Student: How does a small protein grip a surface where oily side chains lie among charged and polar ones? The site is a mostly helical part of TAC, a phage tail assembly chaperone from Bacillaceae.

The target sequence is: MQIILKEKNQDGERQEKIYTTGHVSGFYFRKVNEFDETIDYSDIDVEQMDTLVGFVCDVFDNQFDTNQFYDGIPSHEVISSITDVFVYVRTGKTPKELDKEKQEAEEGNETGKQ

The starting minibinder, 78 residues long, is: MSEEELKRVLDRVAGKLNPDYRLAFYVLVKMVARRASDIKDFVKRFIEAVEEARPELRYKDFREEAKRRLLEALEEEQ

The predicted pose of the binder on its target:
């Protein structure tokens, strides 16, 4: 999967930088299940959010750290980026990829059946 | 319905959702609760946010499941 961070260049202007996951270890699958048992998502504080962002960094082999993530990610994408990583680690696909596959299957069924 | 009853309803909804979407669900709950004047207003705003396809909820299956589970849980509390 990919994350796009808007990083400042030498002139102070934002430029998009694309980060791609490599090998996604089975340890990440284990860690997501551990979060399900240990984090109360109904009452998340900043320390727990930093833990989840740290996990995003780990999945991307620490090509960026938490400060680079928070600085470069649009503020409205923080939660969706974490959620996309959860789904990706568990299924090997992002929610967008899963939605696209479901839509293509539905279109194929309508065309090939009935 | 009391705030405590609403918390139980929301926790039941979260328990029935795909675990990967629980963070997004509770973030939406917090965002809607900050604007809501009472519980009826909260439910109305939550459903509107789900239907509006807010960035936190762009996942098609999550949106439909969250709405359905909330309405079911509210009917059970009557």
């Amino acid at each position: 999967m990919q994350i796009i961070l808007k990083e400042k260049n030498q002139d102070g202007e934002r430029q998009e930088k694309i980060y791609t996951t490599g090998h996604v270890s089975g340890f990440y699958f284990r860690k997501v299940n551990e979060f399900d048992e240990t984090i109360d998502y109904s009452d998340i504080d900043v320390e727990q959010m930093d833990t989840l962002v740290g996990f995003v960094c780990d999945v991307f082999d620490n090509q960026f750290d938490t400060n680079q993530f928070y600085d470069g990610i649009p503020s409205h994408e923080v939660i969706s980026s974490i959620t996309d990583v959860f789904v990706y680690v568990r299924t090997g696909k992002t929610p967008k990829e899963l939605d696209k596959e479901k839509q293509e299957a539905e279109e194929g069924n309508e065309t090939g059946k009935q | 319905m009391s705030e405590e009853e609403l918390k139980r309803v929301l926790d039941r909804v979260a328990g029935k959702l795909n675990p990967d979407y629980r963070l997004a669900f509770y973030v939406l709950v917090k965002m809607v609760a900050r604007r809501a004047s009472d519980i009826k207003d909260f439910v109305k705003r939550f459903i509107e946010a789900v239907e509006e396809a807010r960035p936190e909820l762009r996942y098609k299956d999550f949106r439909e499941e969250a709405k359905r589970r909330l309405l079911e849980a509210l009917e059970e509390e009557q």

Tutor: It has to cover nonpolar surface while finding partners for any polar groups it buries. All structures and binding outcomes here are computed predictions, not measurements. Each trial makes substitutions in the binder and is compared with the reference, the best design so far.

Student: Is the Leu23Ile/Pro55Ile variant predicted to bind more tightly than the starting design?

Tutor: No, predicted binding is far weaker. Leu23, in binder helix 2, nestles against target Tyr41, Ile79 and Ile82, while loop residue Pro55 grazes target His76 and Ser80. The variant has no reliable placement. Isoleucine branches nearer the backbone and may fit that patch poorly, but losing the rigid proline could also matter.

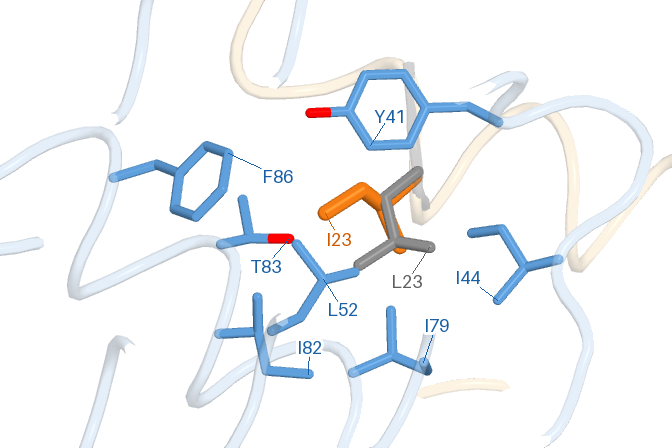
Leu23Ile near target Tyr41, Ile79 and Ile82, with the old side chain gray, the new one orange and target residues blue. The close-ups each come from a single predicted structure, whose polar contacts are dashed; only those that persist from model to model count as bonds in the text.

Student: Does Asp61Glu gain or lose predicted affinity?

Tutor: Neither; predicted affinity is about the same, and the reference stays. Asp61, in binder helix 4, forms a salt bridge with target Lys102 but sits near the similarly charged target Asp99. Glutamate makes no lasting contact, so losing both attraction and repulsion may roughly cancel.

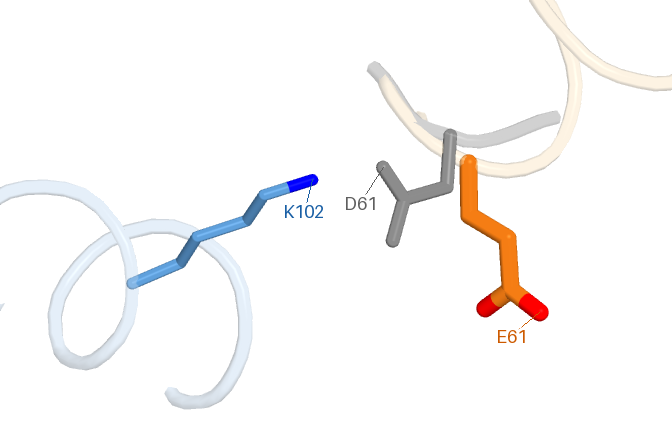
Asp61Glu beside target Lys102.

Student: True or false: Asp20Tyr/Leu23Phe is predicted to bind less tightly than the reference.

Tutor: True, much less tightly in the model. Asp20, in binder helix 2, lies against target Phe86 and Val87 and pairs with target Arg90. The variant cannot be placed with confidence. Tyrosine removes the charge and phenylalanine may crowd the space Leu23 fills; either could be responsible.

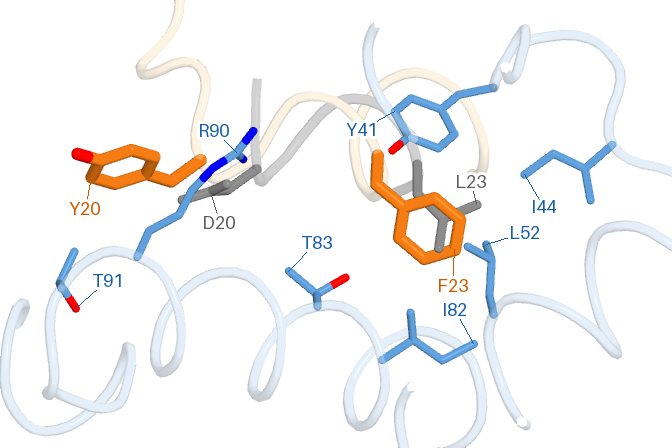
Asp20Tyr/Leu23Phe with target Tyr41, Ile82 and Arg90.

Student: Does Asp20Phe/Tyr26Asn improve predicted binding?

Tutor: No, it is a large predicted regression. Tyr26, also in binder helix 2, rests on target Tyr41 and Ser42. Asparagine lacks its broad ring, and phenylalanine cannot replace the salt bridge to target Arg90. Both are plausible costs, though no dependable bound structure emerges to show them.

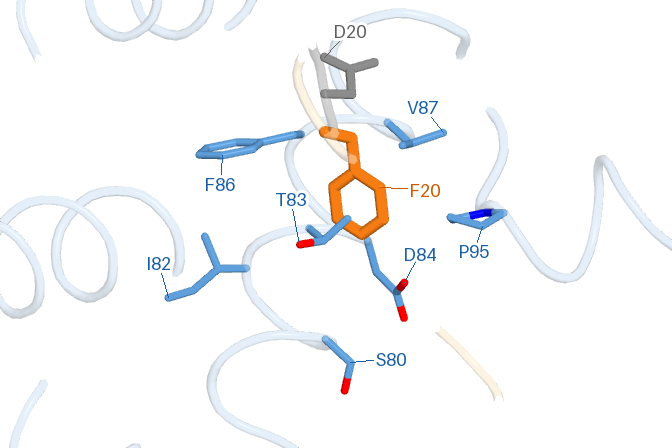
Asp20Phe, with the variant laid onto the earlier design's pose, near target Thr83, Phe86 and Val87.

Student: If we make Asp38Ser/Leu57Phe, do we lose predicted affinity?

Tutor: No, we gain it in the prediction, and this becomes the reference. Neither binder position, 38 in a loop or 57 in helix 4, touches the target steadily before or after. The contacts do not explain the gain.

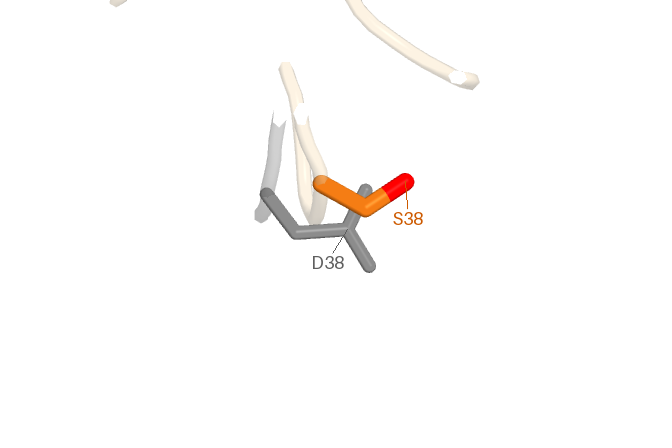
Asp38Ser, with no target residue close enough to draw.

Student: How is modelled binding affected by Tyr21Glu/Val27Leu?

Tutor: Very negatively. In binder helix 2, Tyr21 covers target Thr83 and Val87, and Val27 meets target Ile79. The variant's position on the target is uncertain. Glutamate may bring an unpaired charge onto that surface, or leucine may be too long for its spot.

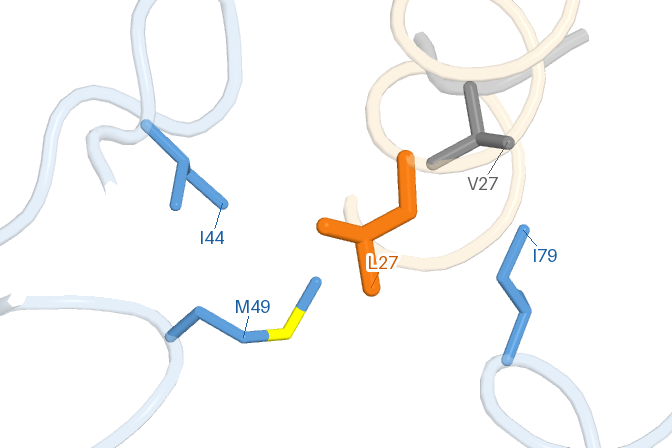
Val27Leu with target Ile44, Met49 and Ile79.

Student: Is Glu56Tyr/Lys60Tyr expected to bind more tightly than the reference?

Tutor: No, expected binding is weaker. Binder loop position 56 only brushes target His76 and Ser80 either way. In helix 4, Tyr60 keeps lysine's contact with target Asp99, adds a backbone hydrogen bond to it and reaches target Glu106. Binder Arg58 gains a salt bridge to target Asp84, while binder Glu64 loses one to target Lys102. These mixed changes offer no clear cause.

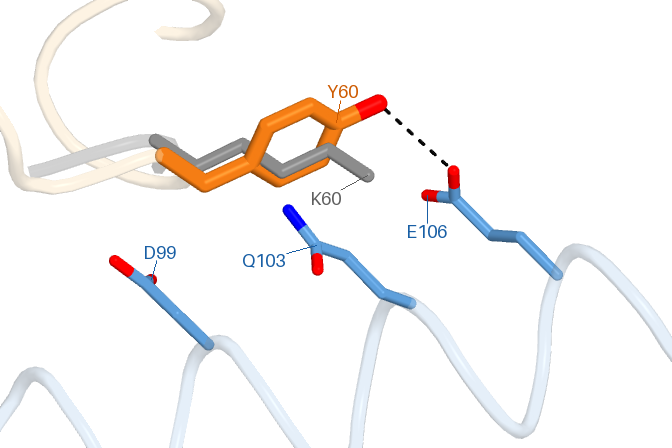
Lys60Tyr with target Asp99, Gln103 and Glu106.

Student: Does Lys60Ile/Asp61Glu gain or lose affinity in the model?

Tutor: It gains predicted affinity, and both substitutions are carried forward. Ile60 extends its packing beyond target Asp99 to Lys102 and Gln103, and its backbone hydrogen-bonds to that aspartate. Glu61 gives up the salt bridge to target Lys102 and only skims Asp99, while binder Arg58 pairs with target Asp84. Asp61Glu alone is neutral in the starting design, which suggests isoleucine's packing helps, though the two may cooperate.

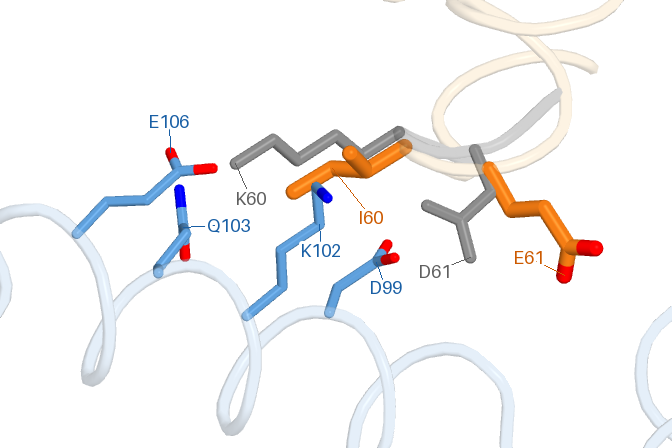
Lys60Ile/Asp61Glu with target Asp99, Lys102, Gln103 and Glu106.

Student: True or false: Arg58Thr/Tyr59Phe weakens predicted binding.

Tutor: True, predicted binding weakens greatly. In binder helix 4, threonine loses arginine's salt bridge to target Asp84. Phenylalanine still rests on target Thr83 and Pro95, but tyrosine's hydrogen bonds to target Asp84 and the Ser80 backbone disappear. Depriving that carboxylate of both partners is a likely cause.

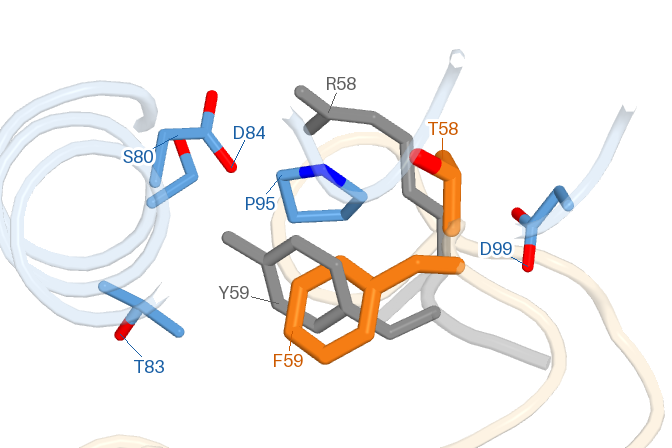
Arg58Thr/Tyr59Phe with target Ser80, Thr83, Asp84 and Pro95.

Student: Does Arg54Phe represent an improvement in predicted binding?

Tutor: Yes, a large predicted improvement, making it the reference. Arg54, in a binder loop, has no stable contact, whereas phenylalanine settles against target Ser80. Binder Leu23 now reaches target Leu52, and binder Phe57 meets target Asp99 and Lys102. Binder Arg22 loosens from target Tyr41, and binder Tyr59 loses its target Ser80 hydrogen bond and Thr83 packing. The ring may help by reseating the wider interface.

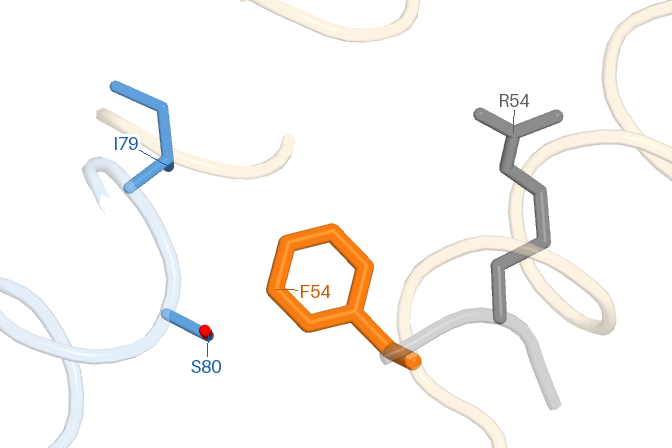
Arg54Phe beside target Ile79 and Ser80.

Student: If we make Leu23Val/Arg58Met, do we lose predicted affinity?

Tutor: Yes, predicted affinity falls sharply, and no trustworthy pose remains. Valine may be too short for the patch Leu23 occupies among target Tyr41, Leu52, Ile79 and Ile82. Methionine might mimic Arg58's packing against target Pro95 and Leu98, but cannot form its salt bridges to target Asp84 and Asp99.

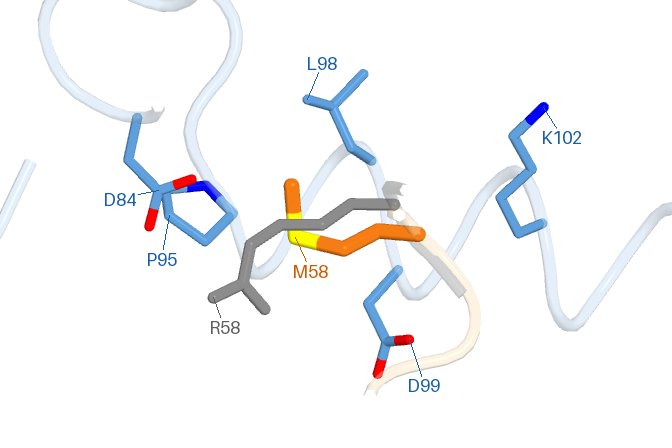
Arg58Met with target Asp84, Pro95, Leu98 and Asp99.

Student: How does Arg22Lys/Tyr59Ala affect computed binding?

Tutor: Negatively, by a wide margin. In binder helix 2, Lys22 contacts target Tyr41 more fully than arginine does, but Ala59 loses the hydrogen bond to target Asp84. The binder shifts: its Lys30 gains a salt bridge to target Asp43, while its Asp20 leaves target Phe86 and its Leu23 leaves target Ile79. Tyrosine may help hold the alignment, though its role is not isolated.

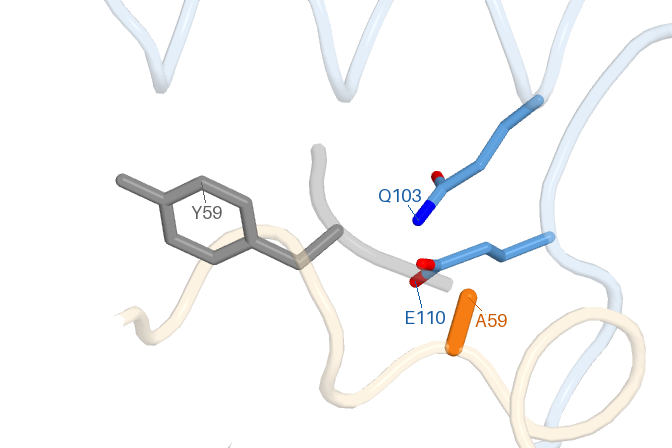
Tyr59Ala, with the old binder laid onto the new pose, near target Gln103 and Glu110.

Student: Is Pro19Asp predicted to bind more tightly than the reference?

Tutor: No, predicted binding is much weaker. Pro19, in binder helix 2, lightly touches target Asp36 and Arg90; aspartate grazes only the arginine. Binder Arg22 regains its packing on target Tyr41, but binder Leu23 loses target Ile79. Proline may set the helix geometry, or target Asp36 may repel the new charge.

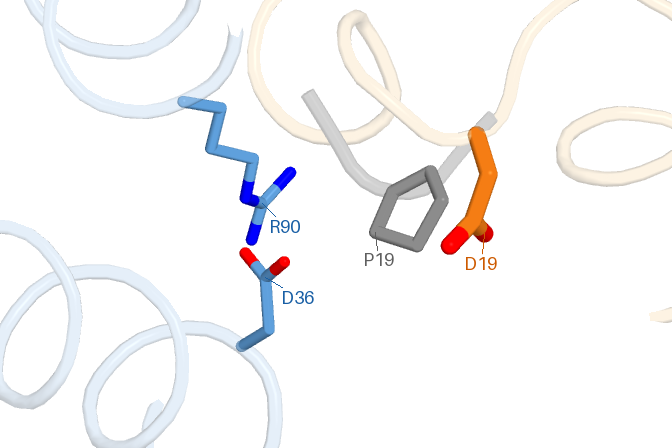
Pro19Asp with target Asp36 and Arg90.

Student: Does Phe57Glu/Arg58Lys gain or lose modelled affinity?

Tutor: It loses a great deal of modelled affinity. Phe57 spreads over target Asp99, Lys102, Gln103 and Glu106. Glutamate trades that packing for a backbone hydrogen bond to target Asp99 and puts a like charge near Glu106. Lys58 keeps the salt bridge to target Asp84 but not to Asp99. Lost packing and poorer charge matching may both contribute.

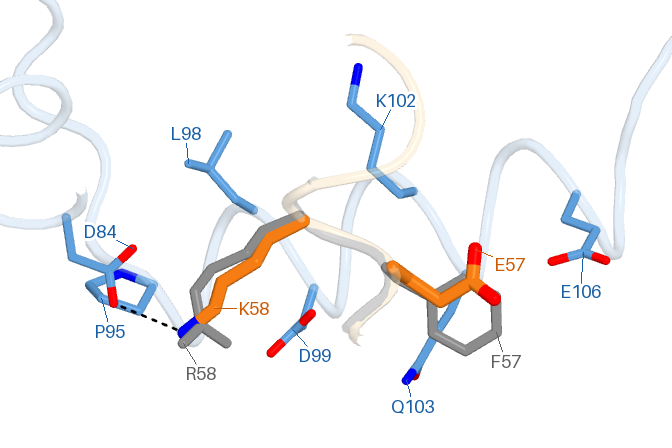
Phe57Glu/Arg58Lys with target Asp84, Asp99, Lys102 and Glu106.

Student: True or false: Lys30Leu/Glu56Gly is expected to bind less tightly than the reference.

Tutor: True, far less tightly in the prediction. Lys30 in helix 2 and Glu56 in the loop only graze target Ile44 and Asp99, respectively, and their replacements make no steady contact. The binder moves, its Phe54 leaving target Ser80 and its Leu23 leaving target Leu52. Glycine may loosen the loop, but leucine's share is unknown.

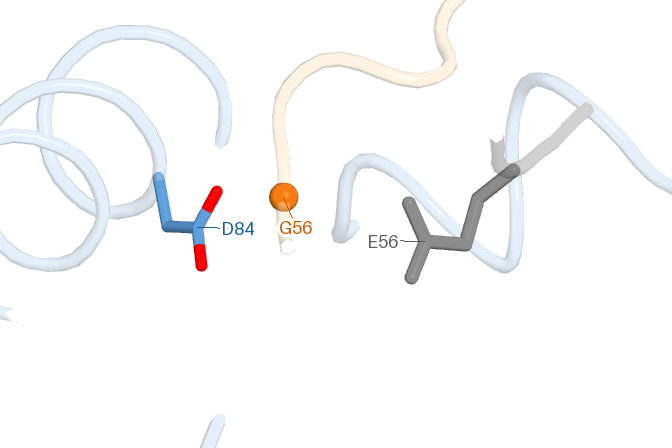
Glu56Gly, with the old binder laid onto the new pose, near target Asp84.

Student: Is Asp20Met/Ile60Trp an improvement in predicted binding?

Tutor: No, a large predicted regression. Methionine still touches target Val87 and Arg90 but loses the salt bridge and the contact with target Phe86. Tryptophan scarcely meets target Glu106, where Ile60 packs. New hydrogen bonds elsewhere apparently cannot compensate.

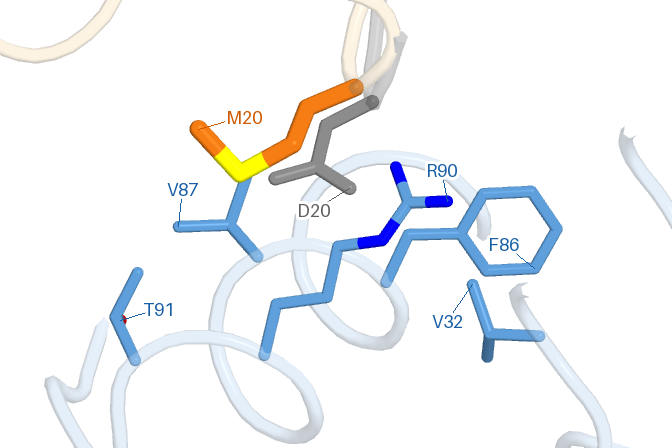
Asp20Met with target Phe86, Val87 and Arg90.

Student: Which design is best overall?

Tutor: The one carrying Asp38Ser/Arg54Phe/Leu57Phe/Lys60Ile/Asp61Glu. It is predicted to bind far better than the start, with a confidently modelled interface.

Its sequence is: MSEEELKRVLDRVAGKLNPDYRLAFYVLVKMVARRASSIKDFVKRFIEAVEEAFPEFRYIEFREEAKRRLLEALEEEQ

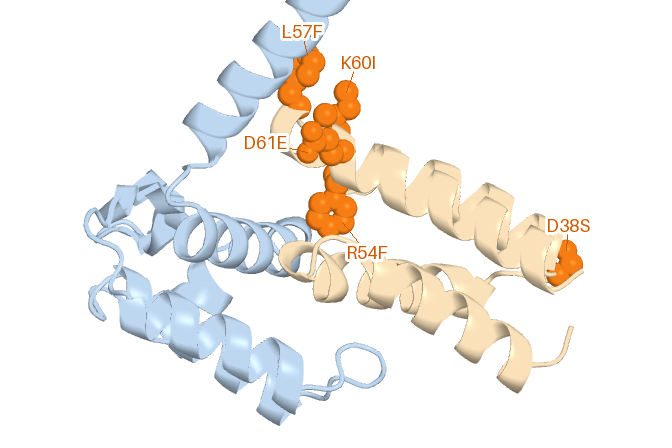
The whole final complex, with the target pale blue, the binder pale orange and side chains that differ from the start as orange spheres.

Student: What does this target want from a binder?

Tutor: On binder helix 2, the predictions favor leucine at 23 against target Tyr41, Leu52, Ile79 and Ile82, flanked by the binder's Tyr21, Tyr26 and Val27. They also favor proline at 19 and aspartate at 20, the latter paired with target Arg90. In the binder loop, phenylalanine at 54, against target Ser80, gives the clearest gain from a single substitution.

On binder helix 4, they favor Arg58 bridging target Asp84 and Asp99, with the hydroxyl of binder Tyr59 also serving target Asp84. The binder's Phe57 and Ile60 supply nonpolar packing along the target helix bearing Glu106, and its Glu61 ends up paired with target Lys102.

They disfavor variants that reshape binder Leu23, remove the charge at 20, strip partners from target Asp84, or put acids at binder positions 19, 21 or 57 or large aromatics at 60. Except at 19, those warnings come from paired substitutions, so the blame on any one position remains an inference.